The target was a PpiC domain-containing protein from an unclassified Nocardioides. Its site was mostly helical, with aromatic and aliphatic side chains lying among charged ones.

Target sequence: MGTVSMLALSGCGSDLGPDVHPGAAAVVGDHEISIDQVDARAREFCDFNLESLHAQKLEVPMALARSAAIEDLATEQVAEQYAEAHDLDLSEAKATLLPVLRKQAEDALNPKDAGAPPASEESIDEYVDLSLKPTASVIYLAAGMDTGLPAGQKALDRGRSVVQAWGQELEITTDPRFTGDSGQLSVAVSDLTAEALKFANGKSEGKAYLASLPDSQKCG

Starting binder, an 87-residue miniprotein: MIKLFKKVEKMIKEMLENGSDDPEEIEEIKELLIELLEQMAKYFKDNGLGDFEAIIQAMIVKASDENDINEFYKQIKYVKYLLEIFL

Folding the sequences together gives this model.
Amino acid sequence: MGTVSMLALSGCGSDLGPDVHPGAAAVVGDHEISIDQVDARAREFCDFNLESLHAQKLEVPMALARSAAIEDLATEQVAEQYAEAHDLDLSEAKATLLPVLRKQAEDALNPKDAGAPPASEESIDEYVDLSLKPTASVIYLAAGMDTGLPAGQKALDRGRSVVQAWGQELEITTDPRFTGDSGQLSVAVSDLTAEALKFANGKSEGKAYLASLPDSQKCG
Amino acid sequence: MIKLFKKVEKMIKEMLENGSDDPEEIEEIKELLIELLEQMAKYFKDNGLGDFEAIIQAMIVKASDENDINEFYKQIKYVKYLLEIFL
Repeated sequence: MGTVSMLALSGCGSDLGPDVHPGAAAVVGDHEISIDQVDARAREFCDFNLESLHAQKLEVPMALARSAAIEDLATEQVAEQYAEAHDLDLSEAKATLLPVLRKQAEDALNPKDAGAPPASEESIDEYVDLSLKPTASVIYLAAGMDTGLPAGQKALDRGRSVVQAWGQELEITTDPRFTGDSGQLSVAVSDLTAEALKFANGKSEGKAYLASLPDSQKCG
Repeated sequence: MIKLFKKVEKMIKEMLENGSDDPEEIEEIKELLIELLEQMAKYFKDNGLGDFEAIIQAMIVKASDENDINEFYKQIKYVKYLLEIFL
């Protein structure tokens, strides 16, 4: 009993990963995104944004946080697999663009009229990793394909087109809890439970949906 | 999206500057703000930026039950900030 949980915590490789926890949320090519990864990423989103959500009096259903997490993880994975399959060396693009992304994160965490102390280096790194990493993966890919392409909307648009097309080539599959009634998903689209869709589309009905959830199913 | 943002921002700032509390104008601003937020949510969803989509969806829910122009102004400032980062 205890050895299984210890090995899961240690990350001891494939012997305990998919075989012990067979519930994959998505498969991107030959890479599994586990339900545990999605839950962990959704929890990280909640922990990271909790103070901001409280300050704005906002609440996010955990089902929506999980749907966002799977979309982010799948986007990152498709971008990585495309670069690998095409032998793209992204090290120069990352070196050039990471400082730009860190500046964006710093500006996000230190709005000029907030009066709060400057965000720590750890918070800036976490913002890049949680909130900007899907976008960064796409921009790095575009810049690796065209070294003269500056960061910005054109790089984002080109990288997105590549990621979307490659995701279709990879035959991405998802657990039905993260896809709509067809169980199919492209990288650019995730499905939500019927209840989370009510929130995402509901405006006033979204407030009633939030009120119906126990505190353990809300972030904020 | 940029044009709608500029329109909503201008309407909010003028209402605040003039000290107006016209309920019909507040409702018009609310409708336009929610339309803007919906465009942003779609943009983030379509581009795999689900964390930002989730936050925007929460903003839509809050705005739908809000009548205080100062709260709309806080949201439009956050929107401006996101637009500067991503657009």

The binder's third helix made most of the contacts, reaching from target Phe45 and Tyr127 to Phe199 and Lys207, with the second and fourth helices alongside. All structures were modeled, so every effect on binding was a prediction and not a measurement. Each mutant was made from the running best, initially the starting design.

## Mutant 1: positions 48, 65 and 87

The swaps were glycine 48 to glutamate, aspartate 65 to arginine and leucine 87 to phenylalanine. Binder Gly48 had grazed target Glu71, Asp72 and Thr75, Asp65 had formed a salt bridge with target Lys207, and Leu87 had lacked a steady partner. Predicted binding was greatly reduced. No reliable pose emerged, possibly because two swaps brought like charges together.

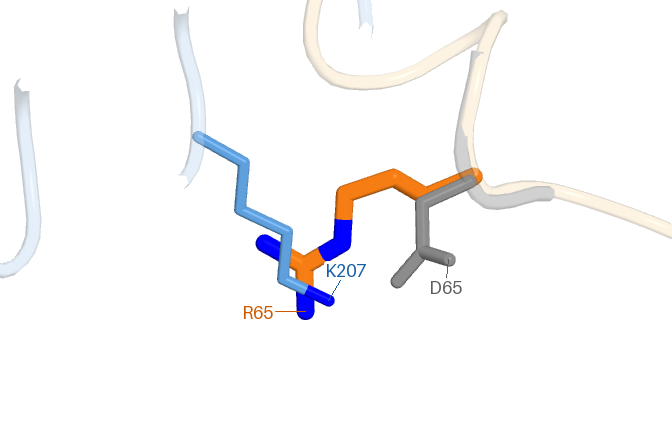
Aspartate 65 to arginine is overlaid on the earlier pose near target Lys207, with the old side chain gray, the new one orange and the target blue. The close-ups each come from a single predicted structure, whose polar contacts are dashed; the description keeps to bonds found in a majority of the models.

## Mutant 2: positions 51 and 77

Aspartate 51 to proline altered a residue lying against target Phe45 and near Asp72, while lysine 77 to leucine replaced the salt-bridge partner of target Asp113. The calculation strongly disfavored the pair and left the binder's placement uncertain. Proline may have disturbed the third helix, and leucine could not pair with a carboxylate.

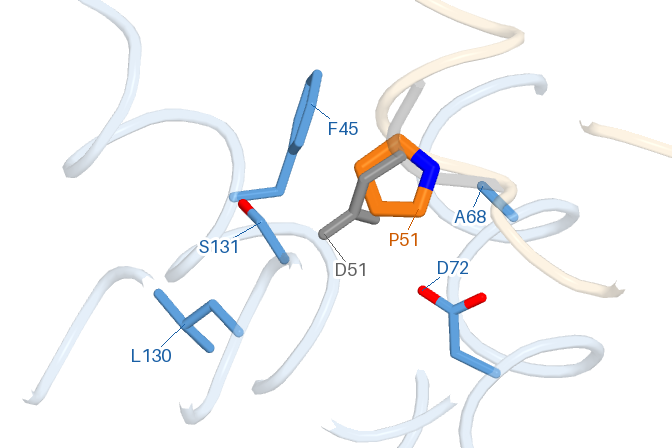
Aspartate 51 to proline is overlaid on the earlier pose near target Phe45 and Asp72.

## Mutant 3: positions 45 and 58

Lysine 45 to arginine came with alanine 58 to glutamate. The lysine had hydrogen-bonded to the backbone of target Ser190, and the alanine had rested on target Leu58. These swaps were predicted to weaken binding greatly. No convincing complex formed, perhaps because glutamate carried charge onto a nonpolar surface.

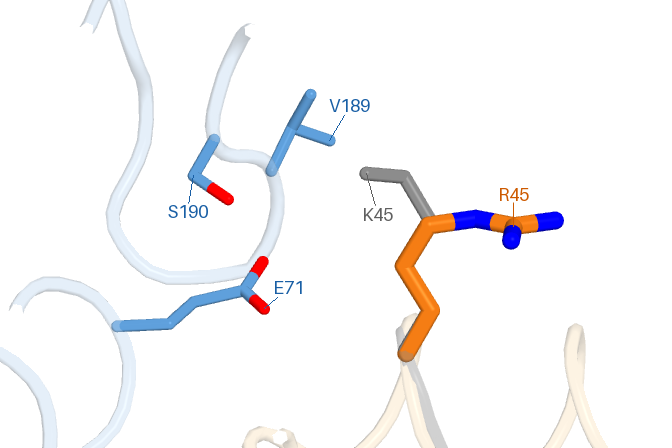
Lysine 45 to arginine is overlaid on the earlier pose near target Glu71, Val189 and Ser190.

## Mutant 4: positions 54 and 55

Alanine 54 to asparagine and isoleucine 55 to phenylalanine changed neighbors that had touched target Leu64 and Phe45, respectively. The mutant was far inferior by the score, with no dependable pose. A polar amide or a bulky ring may have fitted this hydrophobic patch poorly.

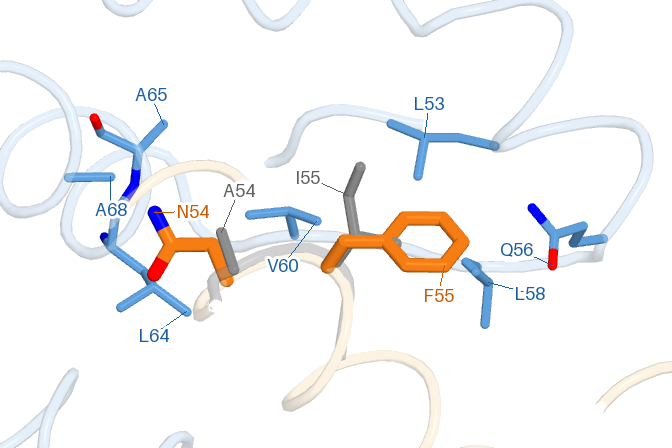
Alanine 54 to asparagine and isoleucine 55 to phenylalanine are overlaid on the earlier pose near target Leu58, Val60 and Leu64.

## Mutant 5: positions 43 and 48

Tyrosine 43 to phenylalanine accompanied glycine 48 to aspartate. The tyrosine had brushed target Gln153, and the glycine target Glu71, Asp72 and Thr75. This mutant was expected to be a weaker binder. Its placement was uncertain, though repulsion between the new aspartate and the target's acids was plausible.

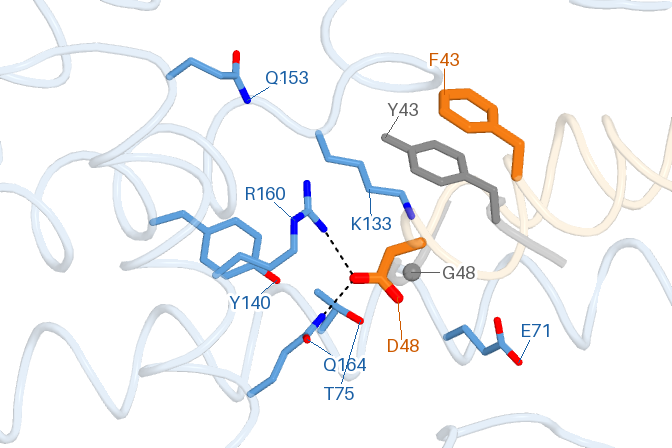
Glycine 48 to aspartate and tyrosine 43 to phenylalanine appear with target Glu71, Thr75 and Gln153.

## Mutant 6: positions 53 and 58

Glutamate 53 to valine replaced an acid near target Glu71, and alanine 58 to glutamate changed a contact with target Leu58. Predicted binding was sharply reduced, and no clear pose remained. Any relief from repulsion may have been outweighed by the glutamate at 58, shared with mutant 3 but never tested alone.

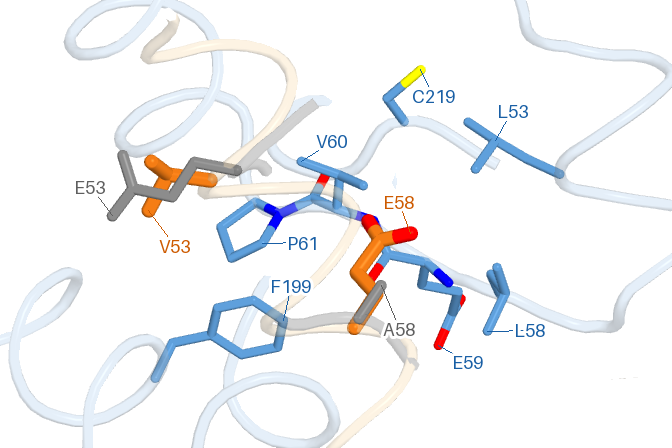
Alanine 58 to glutamate and glutamate 53 to valine are overlaid on the earlier pose near target Leu58, Val60 and Phe199.

## Mutant 7: positions 34 and 57

The swaps were isoleucine 34 to aspartate and glutamine 57 to asparagine. The isoleucine had leaned on target Lys203, and the glutamine on target Phe199 and Ala200. The result was heavily disfavored by the calculation. It could not be placed reliably, and both shorter side chains may have given up packing.

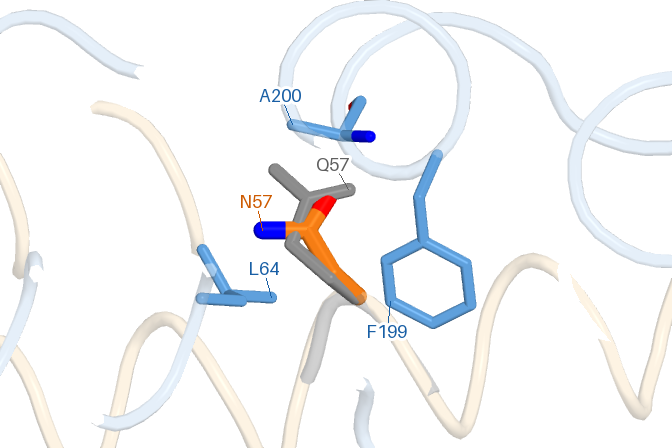
Glutamine 57 to asparagine is overlaid on the earlier pose near target Phe199 and Ala200.

## Mutant 8: positions 38 and 51

Glutamate 38 to lysine replaced the salt-bridge partner of target Lys203, and aspartate 51 to serine replaced the acid beside target Phe45 and Asp72. Predicted binding was essentially unchanged, and neither swap was kept. Binder Lys38 found no steady partner, whereas Ser51 stayed on target Phe45 and hydrogen-bonded to Asp72. Elsewhere, hydrogen bonds to target Arg160 and Gly202 appeared while some packing was lost. Gains and losses may have canceled.

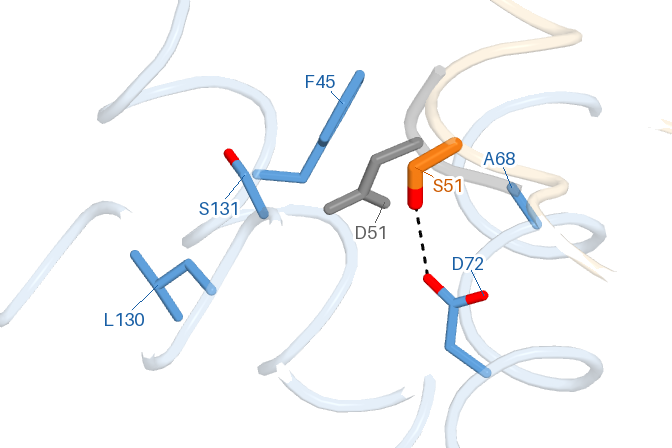
Aspartate 51 to serine appears with target Phe45, Ala68 and Asp72.

## Mutant 9: positions 38 and 61

Glutamate 38 to aspartate shortened the partner of target Lys203, while valine 61 to tryptophan enlarged a residue nestled against target Phe199, Gly206 and Lys207. The mutant was inferior by the score and lacked a trustworthy pose. The indole may have been too large, or the acid too short.

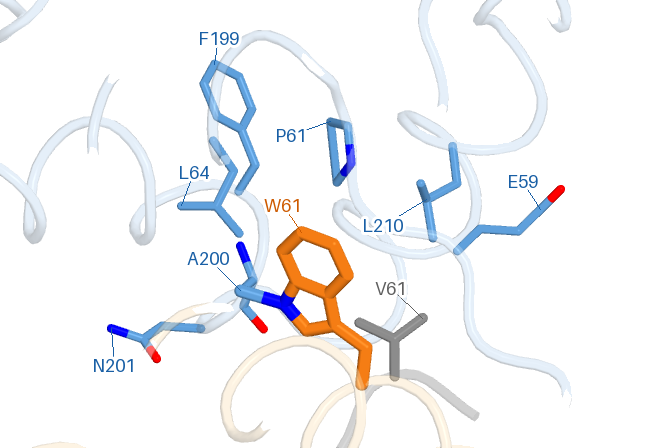
Valine 61 to tryptophan appears with target Leu64, Phe199 and Leu210.

## Mutant 10: positions 54 and 85

Alanine 54 to tyrosine and isoleucine 85 to asparagine changed contacts with target Leu64 and Gln104, respectively. A much weaker binder was expected. With no settled pose, crowding by tyrosine and loss of the isoleucine's nonpolar surface remained only possible explanations.

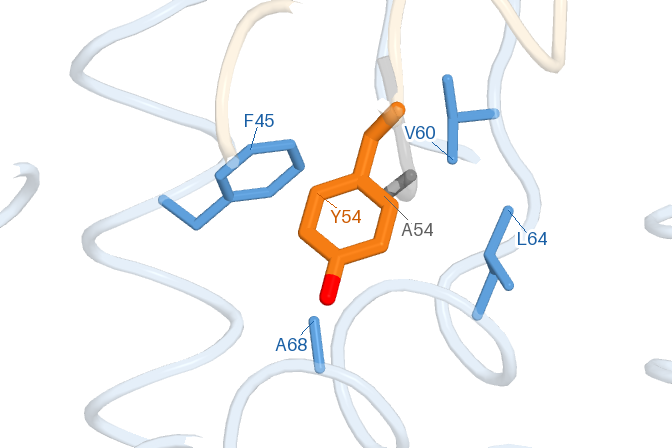
Alanine 54 to tyrosine appears with target Phe45, Val60 and Leu64.

## Mutant 11: positions 54, 64 and 85

Alanine 54 to valine, serine 64 to tyrosine and isoleucine 85 to leucine changed residues touching target Leu64, Lys203 and Gln104, respectively. Together they were predicted to strengthen binding, and the mutant became the running best.

Binder Val54 reached target Phe45 and Val60 as well as Leu64. The tyrosine added target Ser204, and the leucine added target Ala108 and a hydrogen bond from its own backbone to Gln104. Valine plausibly filled a small hydrophobic hollow for which asparagine was too polar and tyrosine too large, although no swap could be credited alone.

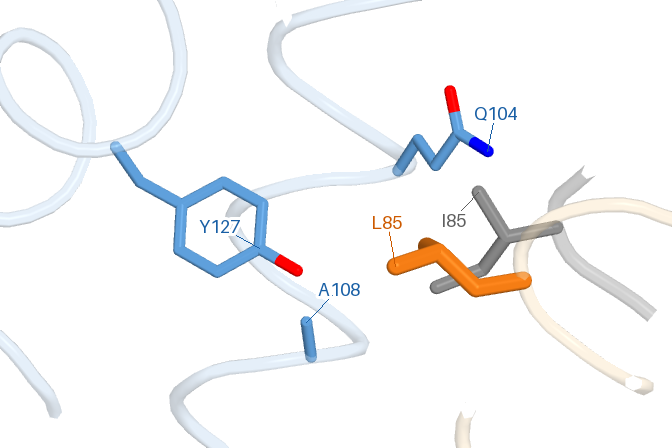
Isoleucine 85 to leucine appears with target Gln104, Ala108 and Tyr127.

## Mutant 12: positions 51 and 64

Aspartate 51 to serine was paired with tyrosine 64 to serine. The aspartate had sat by target Phe45 and Asp72, and the tyrosine across target Lys203 and Ser204. Predicted binding was reduced. Binder Ser51 again hydrogen-bonded to target Asp72, but Ser64 reached only target Lys203, and binder Leu85 and Phe86 lost contacts. Since Ser51 had been tolerated in mutant 8, the missing ring seemed the likelier cause.

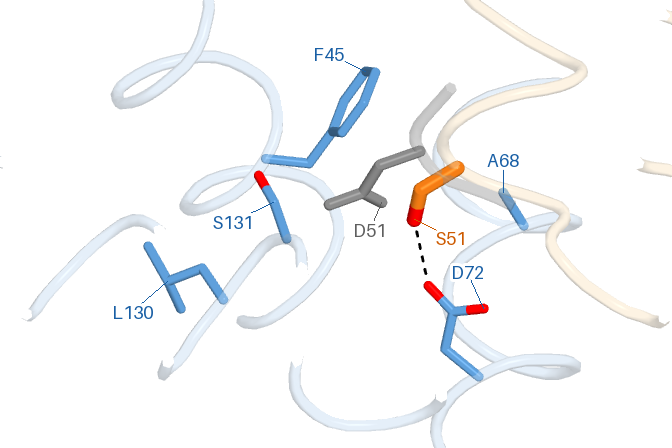
Aspartate 51 to serine is drawn with target Phe45, Asp72 and Ser131.

## Mutant 13: positions 48, 49 and 57

The swaps were glycine 48 to alanine, leucine 49 to glutamate and glutamine 57 to methionine. The glycine had skimmed target Asp72, Pro134 and Thr135, the leucine had rested on Thr135, and the glutamine on Ala200. The calculation strongly disfavored this mutant and gave no firm pose. Every mutant replacing binder Gly48 had lost ground, suggesting that the loop needed glycine's conformational freedom, though other swaps were always present.

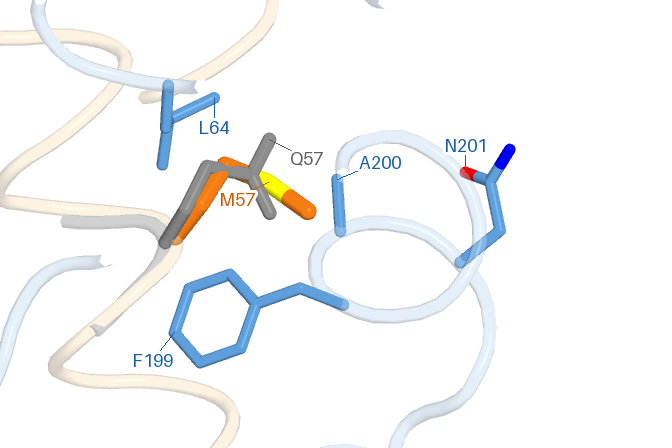
Glutamine 57 to methionine is overlaid on the earlier pose near target Phe199 and Ala200.

## Mutant 14: positions 50 and 57

Glycine 50 to serine came with glutamine 57 to tyrosine. The glycine had lightly touched target Ala68 and Asp72, and the glutamine had met target Ala200. The pair was superior by the score and joined the running best. The serine settled against target Ala68 and the tyrosine covered target Phe199 and Ala200, although binder Leu85 lost its backbone hydrogen bond. A broad ring probably suited this nonpolar patch, but the serine may also have contributed.

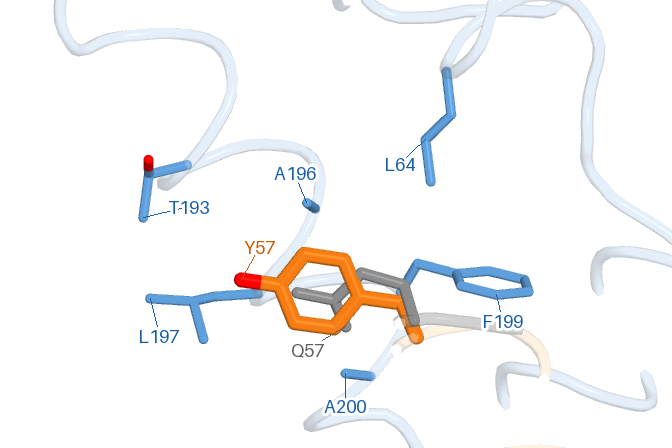
Glutamine 57 to tyrosine appears with target Leu64, Phe199 and Ala200.

## Mutant 15: positions 64 and 81

Tyrosine 64 to phenylalanine changed a ring then touching only target Lys203. Tyrosine 81 to methionine replaced one that lay on target Ala108 and hydrogen-bonded to target Tyr127. Predicted binding was improved, and both swaps were carried forward. The phenylalanine spanned target Lys203 and Ser204, the methionine kept Ala108 without the hydrogen bond, and binder Val61 gained target Gly202. Better nonpolar fit may have outweighed the lost bond.

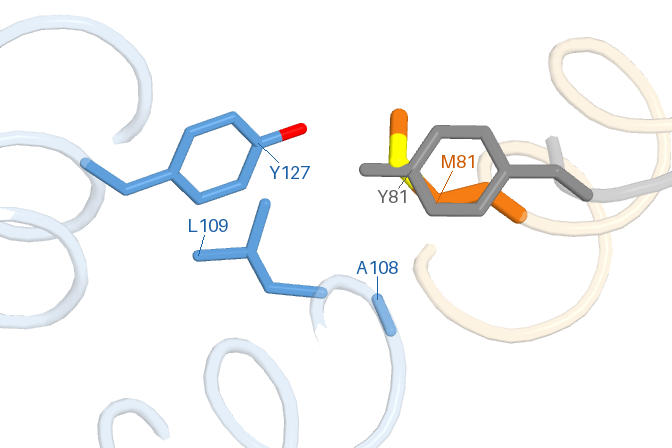
Tyrosine 81 to methionine appears with target Ala108, Leu109 and Tyr127.

## Mutant 16: positions 50, 52 and 64

The swaps were serine 50 to glycine, phenylalanine 52 to threonine and phenylalanine 64 to serine. On the target, the first residue had touched Ala68, the second Tyr127, Ser131 and Leu132, and the third Lys203 and Ser204. This mutant was expected to be a far weaker binder. The glycine made only glancing contacts, the threonine held none steadily, and the new serine kept only target Lys203. Losing two aromatic surfaces probably explained much of the decline.

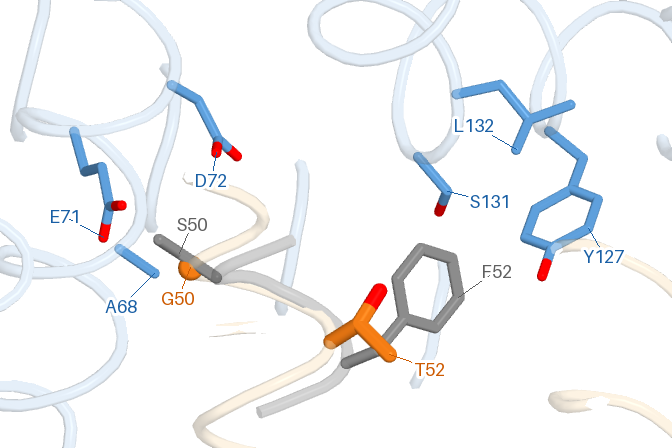
Serine 50 to glycine and phenylalanine 52 to threonine appear with target Ala68, Tyr127 and Leu132.

## The resulting design

Mutant 15 was the overall best, far superior to the start by the score and modeled with a confident interface. It carried Ser50, Val54, Tyr57, Phe64, Met81 and Leu85.

Final sequence: MIKLFKKVEKMIKEMLENGSDDPEEIEEIKELLIELLEQMAKYFKDNGLSDFEVIIYAMIVKAFDENDINEFYKQIKYVKMLLELFL

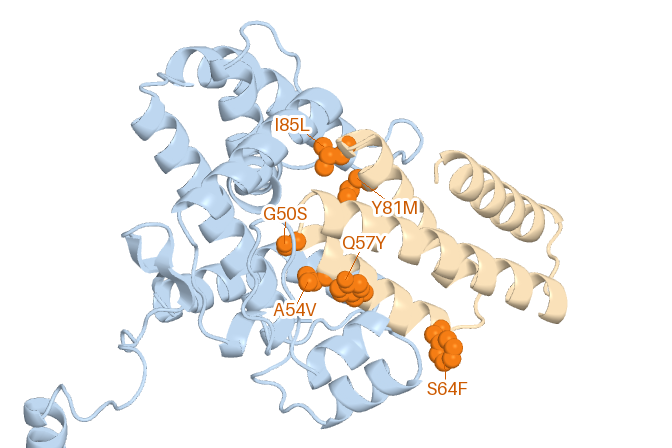
The whole final complex shows the target in pale blue and the binder in pale orange, with side chains that differ from the start as orange spheres.

The predictions favored a nonpolar face on the third helix, sized to each patch, although swaps were only ever tested in combination. Aromatic rings suited binder positions 52, 57 and 64, facing target Tyr127, Phe199 and Lys203, respectively. Valine suited position 54, among target Phe45, Val60 and Leu64, and position 61, against target Phe199. On the fourth helix, methionine at 81 and leucine at 85 covered target Ala108.

The favored binder also had glycine at 48, serine at 50, and acids at 38 and 65 paired with target Lys203 and Lys207. The predictions argued against acids at 48 or 58, proline at 51, a polar side chain at 54, large rings at 54 or 61, and small polar residues at 52, 57 or 64.